The target is an 8-oxo-dGTP diphosphatase from Glomerellales fungi, a type of enzyme that clears oxidized nucleotides. The site combines a helical surface with neighboring loops and strands, and the binder is an antibody Fv.

Target sequence: MEFLTMSKLEVQNRTNAGADKSDHASIDKITVGAAIIRNTDGCNEILLLKRNADEAYYPNVFEIPGGKVDAQDTCIRDAIVREVVEETGLQVSAITAALPPMRYTTRKTTRDAAGTEVVIERQALQLSYIVSIDPEQGMNFIVNKNEHSMGRWVGLESLQGVDMTDEMRRIVLVALRTT

Starting antibody: VH: EVKLHQSGAELVNPGASVKISCKAPGYRFRINKMEWVKQRPGHGLEWIGEIDPRLGIANYNEKFKDKATFTADTSSNTAYMQLSSLTSDDSAVYYCAKGDFLYWGQGTTVTVSS VL: DIELTQSPSSMYASLGERVTITCKASQDIHFDINWFQQKPGKSPKTLIYHADLLLDGVPSRFSGSGSGQDYSLIISSLEFEDMGIYYCLQGSDFPKTFGGGTKLELK

Here is the predicted structure of the unmutated complex.
């Protein structure tokens, strides 16, 4: 919960201050995730969005709403609210719990000024939270097709059949248990 | 219904290397890590490490980092574990597993001759 | 490394008996525990994941419980095919570690 009021730079500085004493590389990027849960007849379901087929990382894989913290985001809370609205049209009314943070590595092949292929590895930290949606709006989401191909409400009994990374599955399982 | 198929048993000389394969269904191969486990009679189960097959990034148990090397081939949906500098302590059944250990391969027995 | 202590290391039980096997972690593992059954000459078979979720196709007499450092596998009414060795595994922190196993034998 303490990171919610921090800027991207403040989170990076807090996290990277310990890097000299640990096995972990310095964090290059911050992403956020929002666990949006509805309850239908006593059964909790989480909103998952399917990544587009043309994504560089994990195409066609389901994830919670979220994305990269932009320079224009004042703090982590603002990034969460922005990403949820952009990807689902839902309005966050509160951030109610922190979920375990997740470290991951991304690789991108690009070309330098000479045309030589260069592999860029980045260390990312995802900060995920359980959020509440404005009760006046309800839970009717709209998928932003520039970001995701579809959205789905998923409960525990169907989660095994959903394509997710192991790390995302662990976050989702914790979120469904916490509520 | 997720079936992992491992290569057959190996009988090898001390000091040699062996490479074990594990084939998985195509679409799940790319999104989940492949786990590797060692089981010796009387020693239970030991986690060797895991590989992200899409990125080629591996995490090894420190105990095995100089023994095992993981690779993956997404075009054939096959992960590999190479064991080097074999000794009698490396005689074991080796398993692959996927989906955070929900699905297991049938095992590959490696016997290092004395 | 997180140490998992399974209890008991072996036990005898009668058909129809309720069986409880425990797994104690050296630190909080936040429900990140799986339970496996292994029969002689076979690979492990997953029964329970994330502490209490039953894998499809596993009989409903199997259940899991626990939180924090203390977790259990429960067989509500023992059947003949339940004989074998049971293992727990934590994935909360690297290296991932297994419990020492519990051999379950018919009385």
């Amino acid at each position: 919960m303490e990171f919610l009021t921090m800027s991207k730079l403040e989170v990076q500085n807090r996290t990277n201050a310990g890097a000299d004493k640990s096995d972990h590389a310095s964090i290059d990027k911050i992403t956020v995730g929002a666990a949006i849960i509805r309850n239908t007849d006593g059964c909790n379901e989480i909103l998952l969005l399917k990544r587009n087929a043309d994504e560089a990382y994990y195409p066609n894989v389901f994830e919670i709403p979220g994305g990269k913290v932009d320079a224009q985001d004042t703090c982590i809370r603002d990034a969460i609210v922005r990403e949820v609205v952009e990807e689902t049209g839902l309005q966050v009314s509160a951030i109610t719990a922190a979920l375990p943070p997740m470290r991951y590595t991304t690789r991108k092949t690009t070309r330098d000024a000479a045309g030589t292929e260069v592999v860029i590895e980045r260390q990312a930290l995802q900060l995920s939270y359980i959020v509440s949606i404005d009760p006046e709006q309800g839970m009717n989401f709209i998928v932003n097709k520039n970001e995701h191909s579809m959205g789905r409400w998923v409960g525990l009994e169907s989660l095994q059949g959903v394509d997710m990374t192991d790390e995302m599955r662990r976050i989702v399982l914790v979120a469904l248990r916490t509520t | 219904e997720v079936k992992l198929h491992q290569s057959g048993a190996e009988l090898v000389n001390p000091g040699a290397s062996v490479k074990i394969s594990c084939k998985a269904p195509g679409y799940r191969f790319r999104i989940n890590k492949m786990e590797w486990v060692k089981q010796r009679p009387g020693h239970g189960l030991e986690w060797i490490g895991e590989i992200d097959p899409r990125l080629g990034i591996a995490n090894y148990n420190e105990k095995f980092k100089d023994k095992a090397t993981f690779t993956a081939d997404t075009s054939s949906n096959t992960a590999y574990m190479q064991l080097s500098s074999l000794t009698s302590d490396d005689s074991a059944v080796y398993y692959c597993a996927k989906g955070d250990f929900l699905y297991w391969g049938q095992g590959t027995t490696v016997t290092v001759s004395s | 490394d997180i140490e998992l202590t399974q209890s008991p290391s072996s036990m005898y039980a009668s058909l129809g008996e309720r069986v409880t096997i425990t797994c104690k972690a050296s630190q909080d593992i936040h429900f990140d525990i799986n339970w496996f059954q292994q029969k002689p000459g076979k690979s492990p078979k997953t029964l329970i994941y994330h502490a209490d979720l039953l894998l499809d196709g596993v009989p409903s007499r199997f259940s899991g419980s626990g939180s924090g450092q203390d977790y259990s596998l429960i067989i509500s009414s023992l059947e003949f095919e339940d004989m074998g060795i049971y293992y727990c595994l934590q994935g909360s922190d690297f290296p991932k570690t297994f419990g020492g196993g519990t051999k379950l034998e018919l009385k």

The target's helical surface carries acidic Asp166 and Glu167, basic Arg169, Arg170 and Arg177, and nonpolar Leu173. A loop contributes Tyr57 and Tyr58, and a strand Thr105 and Arg107.

All structures and binding outcomes here are computed, not measured. Antibody residues are marked heavy or light and numbered sequentially along each chain; unmarked residues are the target's. Each mutant is built on and compared with the reference, the best design so far.

## Heavy 54 and 102

Heavy Arg54 rests on Tyr58 and hydrogen-bonds to the Ala56 backbone, while heavy Leu102 grazes Gln160. Is predicted binding better after heavy Arg54Asn + heavy Leu102Gln?

Better, yes, and this becomes the reference. Heavy Asn54 stays against Tyr58, and heavy Gln102 hydrogen-bonds to Gln160. Either the compact side chain or the new polar pairing could be helping.

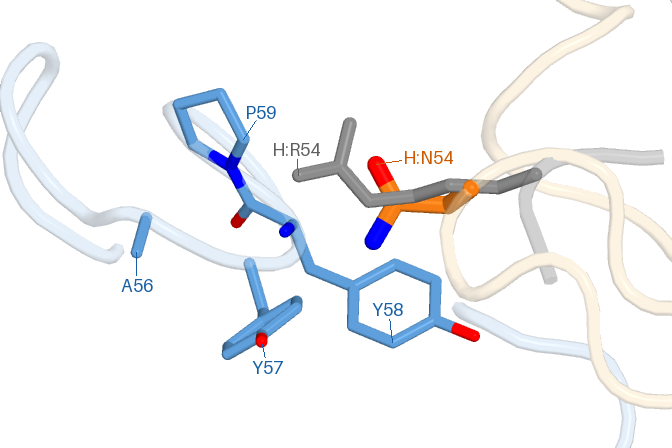
Heavy Arg54Asn beside Ala56, Tyr57, Tyr58 and Pro59, with the old side chain gray, the new one orange and target residues blue. Dashes in these pictures mark polar contacts in a single prediction; only those that persist from model to model count as bonds in the text.

## Around Asp166, Tyr58 and Arg170

Heavy Asn32 hydrogen-bonds to Asp166 and heavy Asp52 to Tyr58; light Gly91 and light Lys96 lie near Arg170. Does heavy Asn32Ala + heavy Asp52Glu + light Gly91Pro + light Lys96Asp make a better predicted binder?

No, a worse one. The Tyr58 bond survives, but alanine cannot bond to Asp166, and light Asp32 loses its salt bridge to Arg170. These losses may outweigh removing the lysine's repulsion.

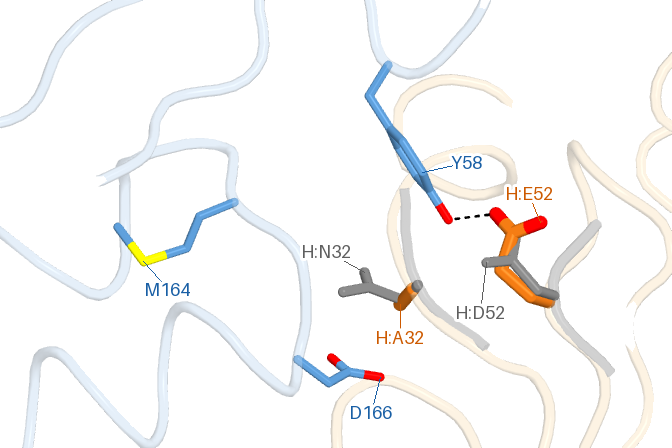
Heavy Asn32Ala + heavy Asp52Glu with Tyr58, Met164 and Asp166.

## Leucines in CDR-H3

Heavy Gly99 brushes Asp166, and heavy Gln102 bonds to Gln160. Is heavy Gly99Leu + heavy Gln102Leu a predicted upgrade?

No, it's a sideways move, so the reference stays. Both leucines make only glancing contact. The lost Gln160 bond may be dispensable, or offset by a new salt bridge from heavy Arg28 to Asp163.

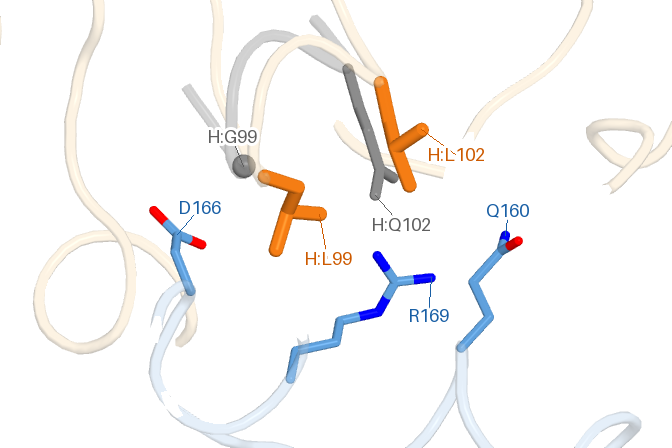
Heavy Gly99Leu + heavy Gln102Leu with Gln160, Asp166 and Arg169.

## Two heavy-chain isoleucines

Heavy Ile31 nestles against Val61, Asp163 and Met164, and heavy Ile57 against Thr105 and Arg107. What is the expected outcome of heavy Ile31Asn + heavy Ile57Asp?

Probably much diminished binding. Heavy Asn31 hydrogen-bonds to Asp163 and heavy Asp57 meets Thr106, but the original packing disappears at both positions. Small polar groups seem poor substitutes for that nonpolar bulk.

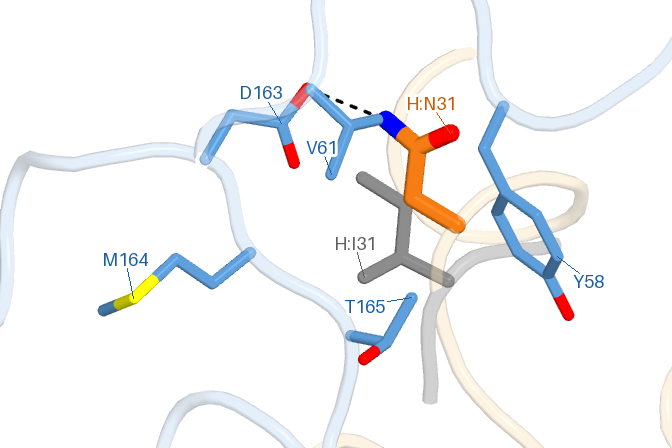
Heavy Ile31Asn among Tyr58, Val61, Asp163 and Met164.

## Edits across three loops

Heavy Ile31 sits against Val61, heavy Gly99 skims Asp166, heavy Asp100 salt-bridges Arg170, and light His50 hydrogen-bonds to Arg177. Can heavy Ile31His + heavy Gly99Lys + heavy Asp100Gln + light His50Val out-bind the reference?

No, it is predicted to fall far short. All three new heavy residues find hydrogen bonds, but that salt bridge and the side-chain bond to Arg177 vanish. Heavy Lys99 also approaches Arg169, so added positive charge may be part of the cost.

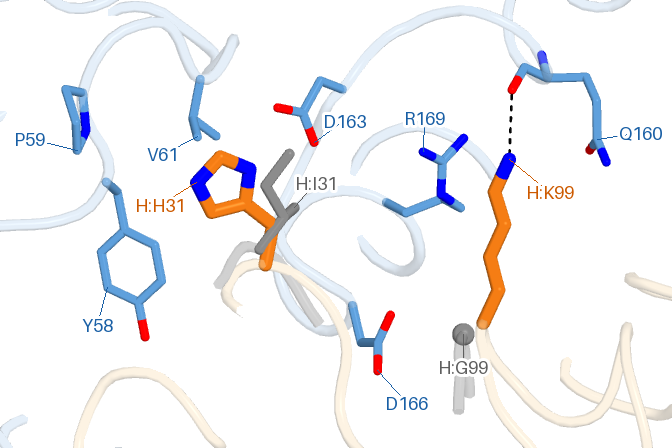
Heavy Ile31His + heavy Gly99Lys with Val61, Gln160, Asp163, Asp166 and Arg169.

## Heavy 99 and light 31

Heavy Gly99 hardly reaches Asp166, whereas light Phe31 lies against Arg177. Is modelled binding better after heavy Gly99Leu + light Phe31Gln?

No, it's worse. The leucine adds little contact, and light Gln31 only grazes Arg177. Since the leucine was tolerated in an earlier pairing, suspicion falls on losing the aromatic ring, a good partner for arginine's flat end.

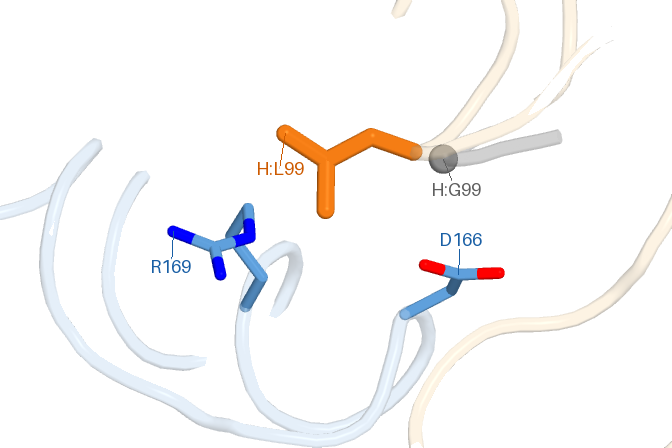
Heavy Gly99Leu near Asp166 and Arg169.

## Two light-chain charges

Light Asp32 forms a salt bridge with Arg170, while light Lys96 puts a positive charge beside it. Does light Asp32Ser + light Lys96Tyr make a better predicted binder?

Yes, it does, and both edits carry forward. The new residues touch Arg170 only lightly, while light His50 now packs against it. Relief from repulsion plausibly outweighs the lost bridge, though neither edit is tested alone.

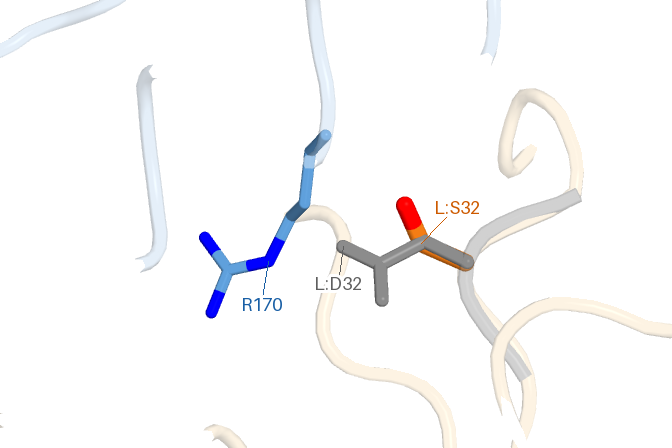
Light Asp32Ser beside Arg170.

## Neighbors in CDR-H2

Heavy Ile57 contacts Thr105, Arg107 and Glu121; heavy Ala58 has no consistent partner. Is heavy Ile57Val + heavy Ala58Thr an upgrade in computed binding?

No, it comes out about level and is not kept. Valine loses Glu121 but retains the other two, and threonine stays out of contact. A smaller branched, nonpolar side chain apparently suffices at heavy 57.

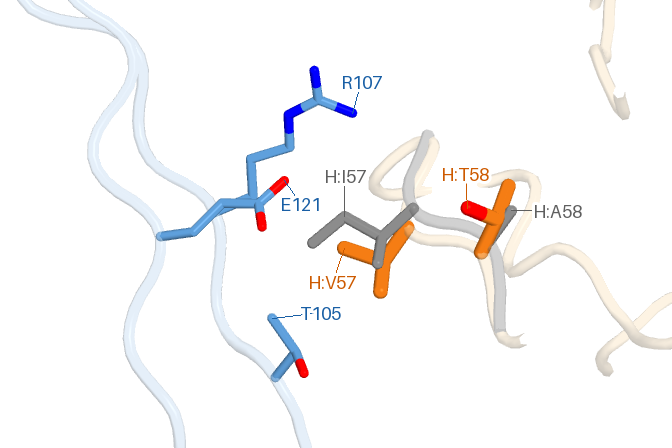
Heavy Ile57Val + heavy Ala58Thr with Thr105, Arg107 and Glu121.

## CDR-H3 and the light framework

Heavy Gln102 bonds to Gln160, and light Tyr49, a framework residue, covers Arg169 and Leu173. What should we expect from heavy Gln102Phe + light Tyr49Ala?

Probably much weaker binding. Phenylalanine packs against Gln160, but alanine loses touch with the target, and light His50 drops a hydrogen bond to Arg177. Losing the Gln160 bond was tolerated before, making the missing tyrosine the likelier cause.

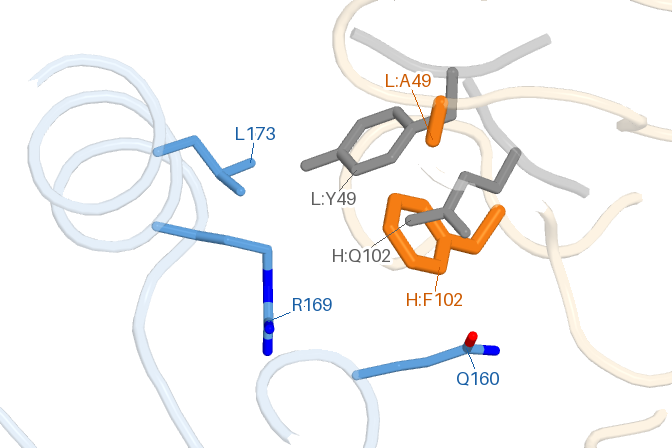
Heavy Gln102Phe + light Tyr49Ala with Gln160, Arg169 and Leu173.

## Within CDR-L3

Light Gly91 bonds to Arg170 through its backbone, and light Pro95 brushes Asp23. Can light Gly91Ser + light Pro95Arg out-bind the reference?

No, the prediction is roughly a tie, and the reference stands. Serine preserves the backbone bond and arginine salt-bridges Asp23, while heavy Lys33 loses its backbone bond to Asp166. Gains and losses may cancel.

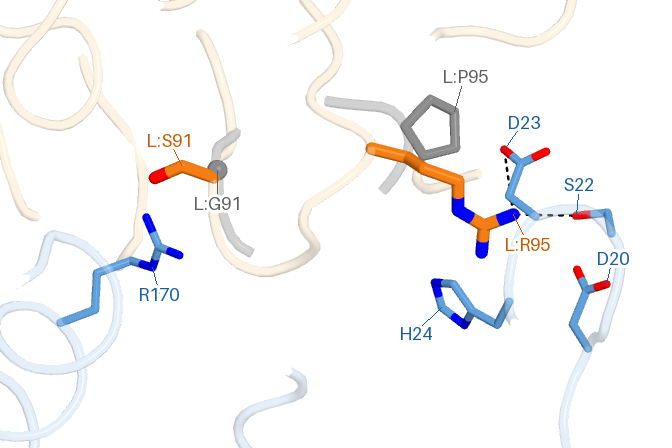
Light Gly91Ser + light Pro95Arg with Asp23, His24 and Arg170.

## Light 32 and 50

Light Ser32 skims Arg170; light His50 lies against Arg170 and Leu173 and bonds to Arg177 through backbone and side chain. Is predicted binding better after light Ser32Val + light His50Trp?

No, it's far worse. Valine remains marginal, while tryptophan spreads onto Val174 and Arg177 but makes neither hydrogen bond. Broader packing seems unable to replace histidine's polar fit.

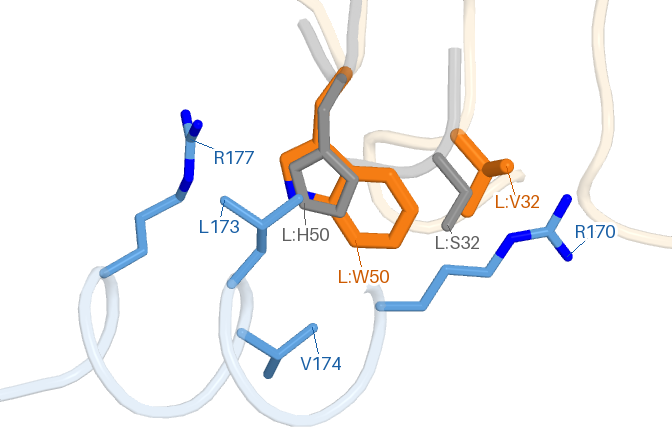
Light Ser32Val + light His50Trp with Arg170, Leu173, Val174 and Arg177.

## Heavy 55 and light 32

Heavy Leu55 leans on Tyr57 and Tyr58, its backbone bonded to Arg107, and light Ser32 just reaches Arg170. Does heavy Leu55Lys + light Ser32Asn make a better binder?

No, a worse one is predicted. Lysine still meets both tyrosines, but the Arg107 bond shifts to heavy Gly56. Light Asn32 packs against Arg170 while light His50 stops doing so. That exchange, or positive charge near Arg107, may be responsible.

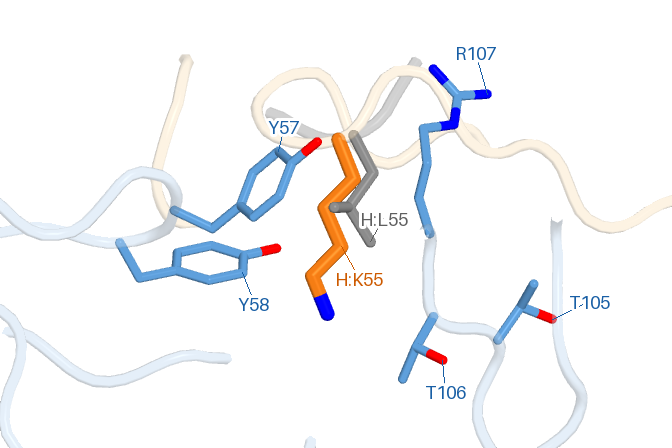
Heavy Leu55Lys with Tyr57, Tyr58, Thr105 and Arg107.

## An arginine on each chain

Heavy Ile31 now rests on Asp163 and Met164, and light Tyr96 grazes Arg170. Is heavy Ile31Arg + light Tyr96Arg a predicted upgrade?

No, it's a downgrade. Heavy Arg31 gains a salt bridge to Asp163 and a bond to the Pro59 backbone, but light Arg96 restores positive charge beside Arg170. Repulsion is a plausible cause, though losing the isoleucine may also matter.

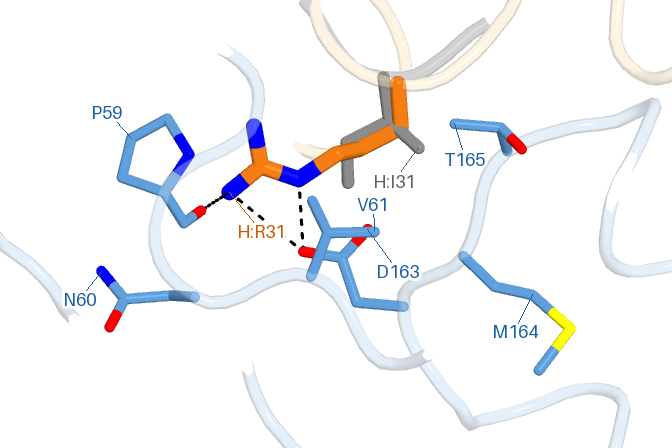
Heavy Ile31Arg with Pro59, Val61, Asp163 and Met164.

## CDR-H1, CDR-H2 and CDR-L3

Heavy Asn32 bonds to Asp166, heavy Asn54 to the Tyr58 backbone, and light Gly91 to Arg170; heavy Leu55 touches Tyr57 and Tyr58. What is the expected outcome of heavy Asn32His + heavy Asn54Ala + heavy Leu55Ile + light Gly91Phe?

Probably improved binding, and all four edits are kept. Histidine preserves the Asp166 bond, alanine rests on Tyr58 without bonding, and isoleucine contacts Tyr57. Light Phe91 adds packing to its backbone bond with Arg170, and heavy Arg28 gains bonds to the Pro59 and Asn60 backbones. These additions may explain the gain, but no single edit can claim it.

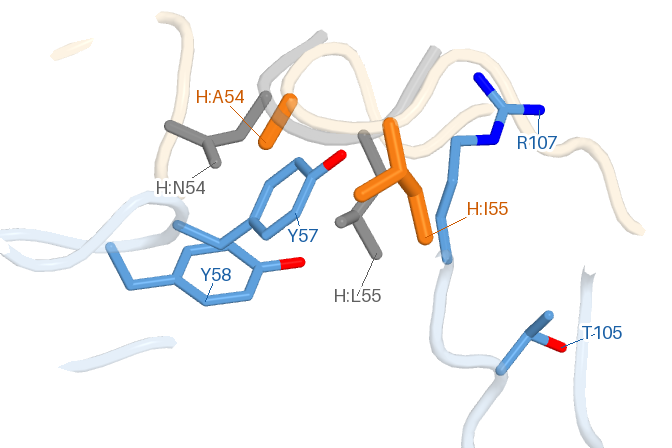
Heavy Asn54Ala + heavy Leu55Ile with Tyr57, Tyr58, Thr105 and Arg107.

## What this target wants

That last mutant is the best overall, with a confidently modelled interface and far better predicted binding than the start. Its net edits are heavy Asn32His + Arg54Ala + Leu55Ile + Leu102Gln and light Asp32Ser + Gly91Phe + Lys96Tyr.

Final antibody: VH: EVKLHQSGAELVNPGASVKISCKAPGYRFRIHKMEWVKQRPGHGLEWIGEIDPAIGIANYNEKFKDKATFTADTSSNTAYMQLSSLTSDDSAVYYCAKGDFQYWGQGTTVTVSS VL: DIELTQSPSSMYASLGERVTITCKASQDIHFSINWFQQKPGKSPKTLIYHADLLLDGVPSRFSGSGSGQDYSLIISSLEFEDMGIYYCLQFSDFPYTFGGGTKLELK

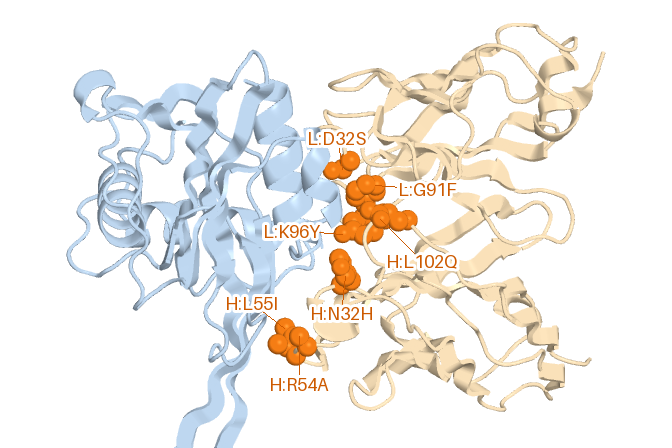
The final complex, with the target pale blue, the antibody pale orange and side chains that differ from the start as orange spheres.

Every mutant combines edits, so preferences at single positions are inferences. Along the helix, the predictions favor aromatic side chains: light Phe31 against Arg177, light Tyr49 over Arg169 and Leu173, and light Phe91 and light Tyr96 at Arg170. They also favor histidine at light 50 and a hydrogen-bonding partner for Asp166 at heavy 32. The best design retains salt bridges from heavy Lys33 to Glu167, heavy Asp100 to Arg170 and light Asp52 to Arg177.

Against the loops and strands, the predictions favor branched, nonpolar residues at heavy 31, 55 and 57, with something compact at heavy 54. They argue against trading that packing for polar groups, stripping the rings from light 31 or 49, and placing positive charge beside Arg169 or Arg170.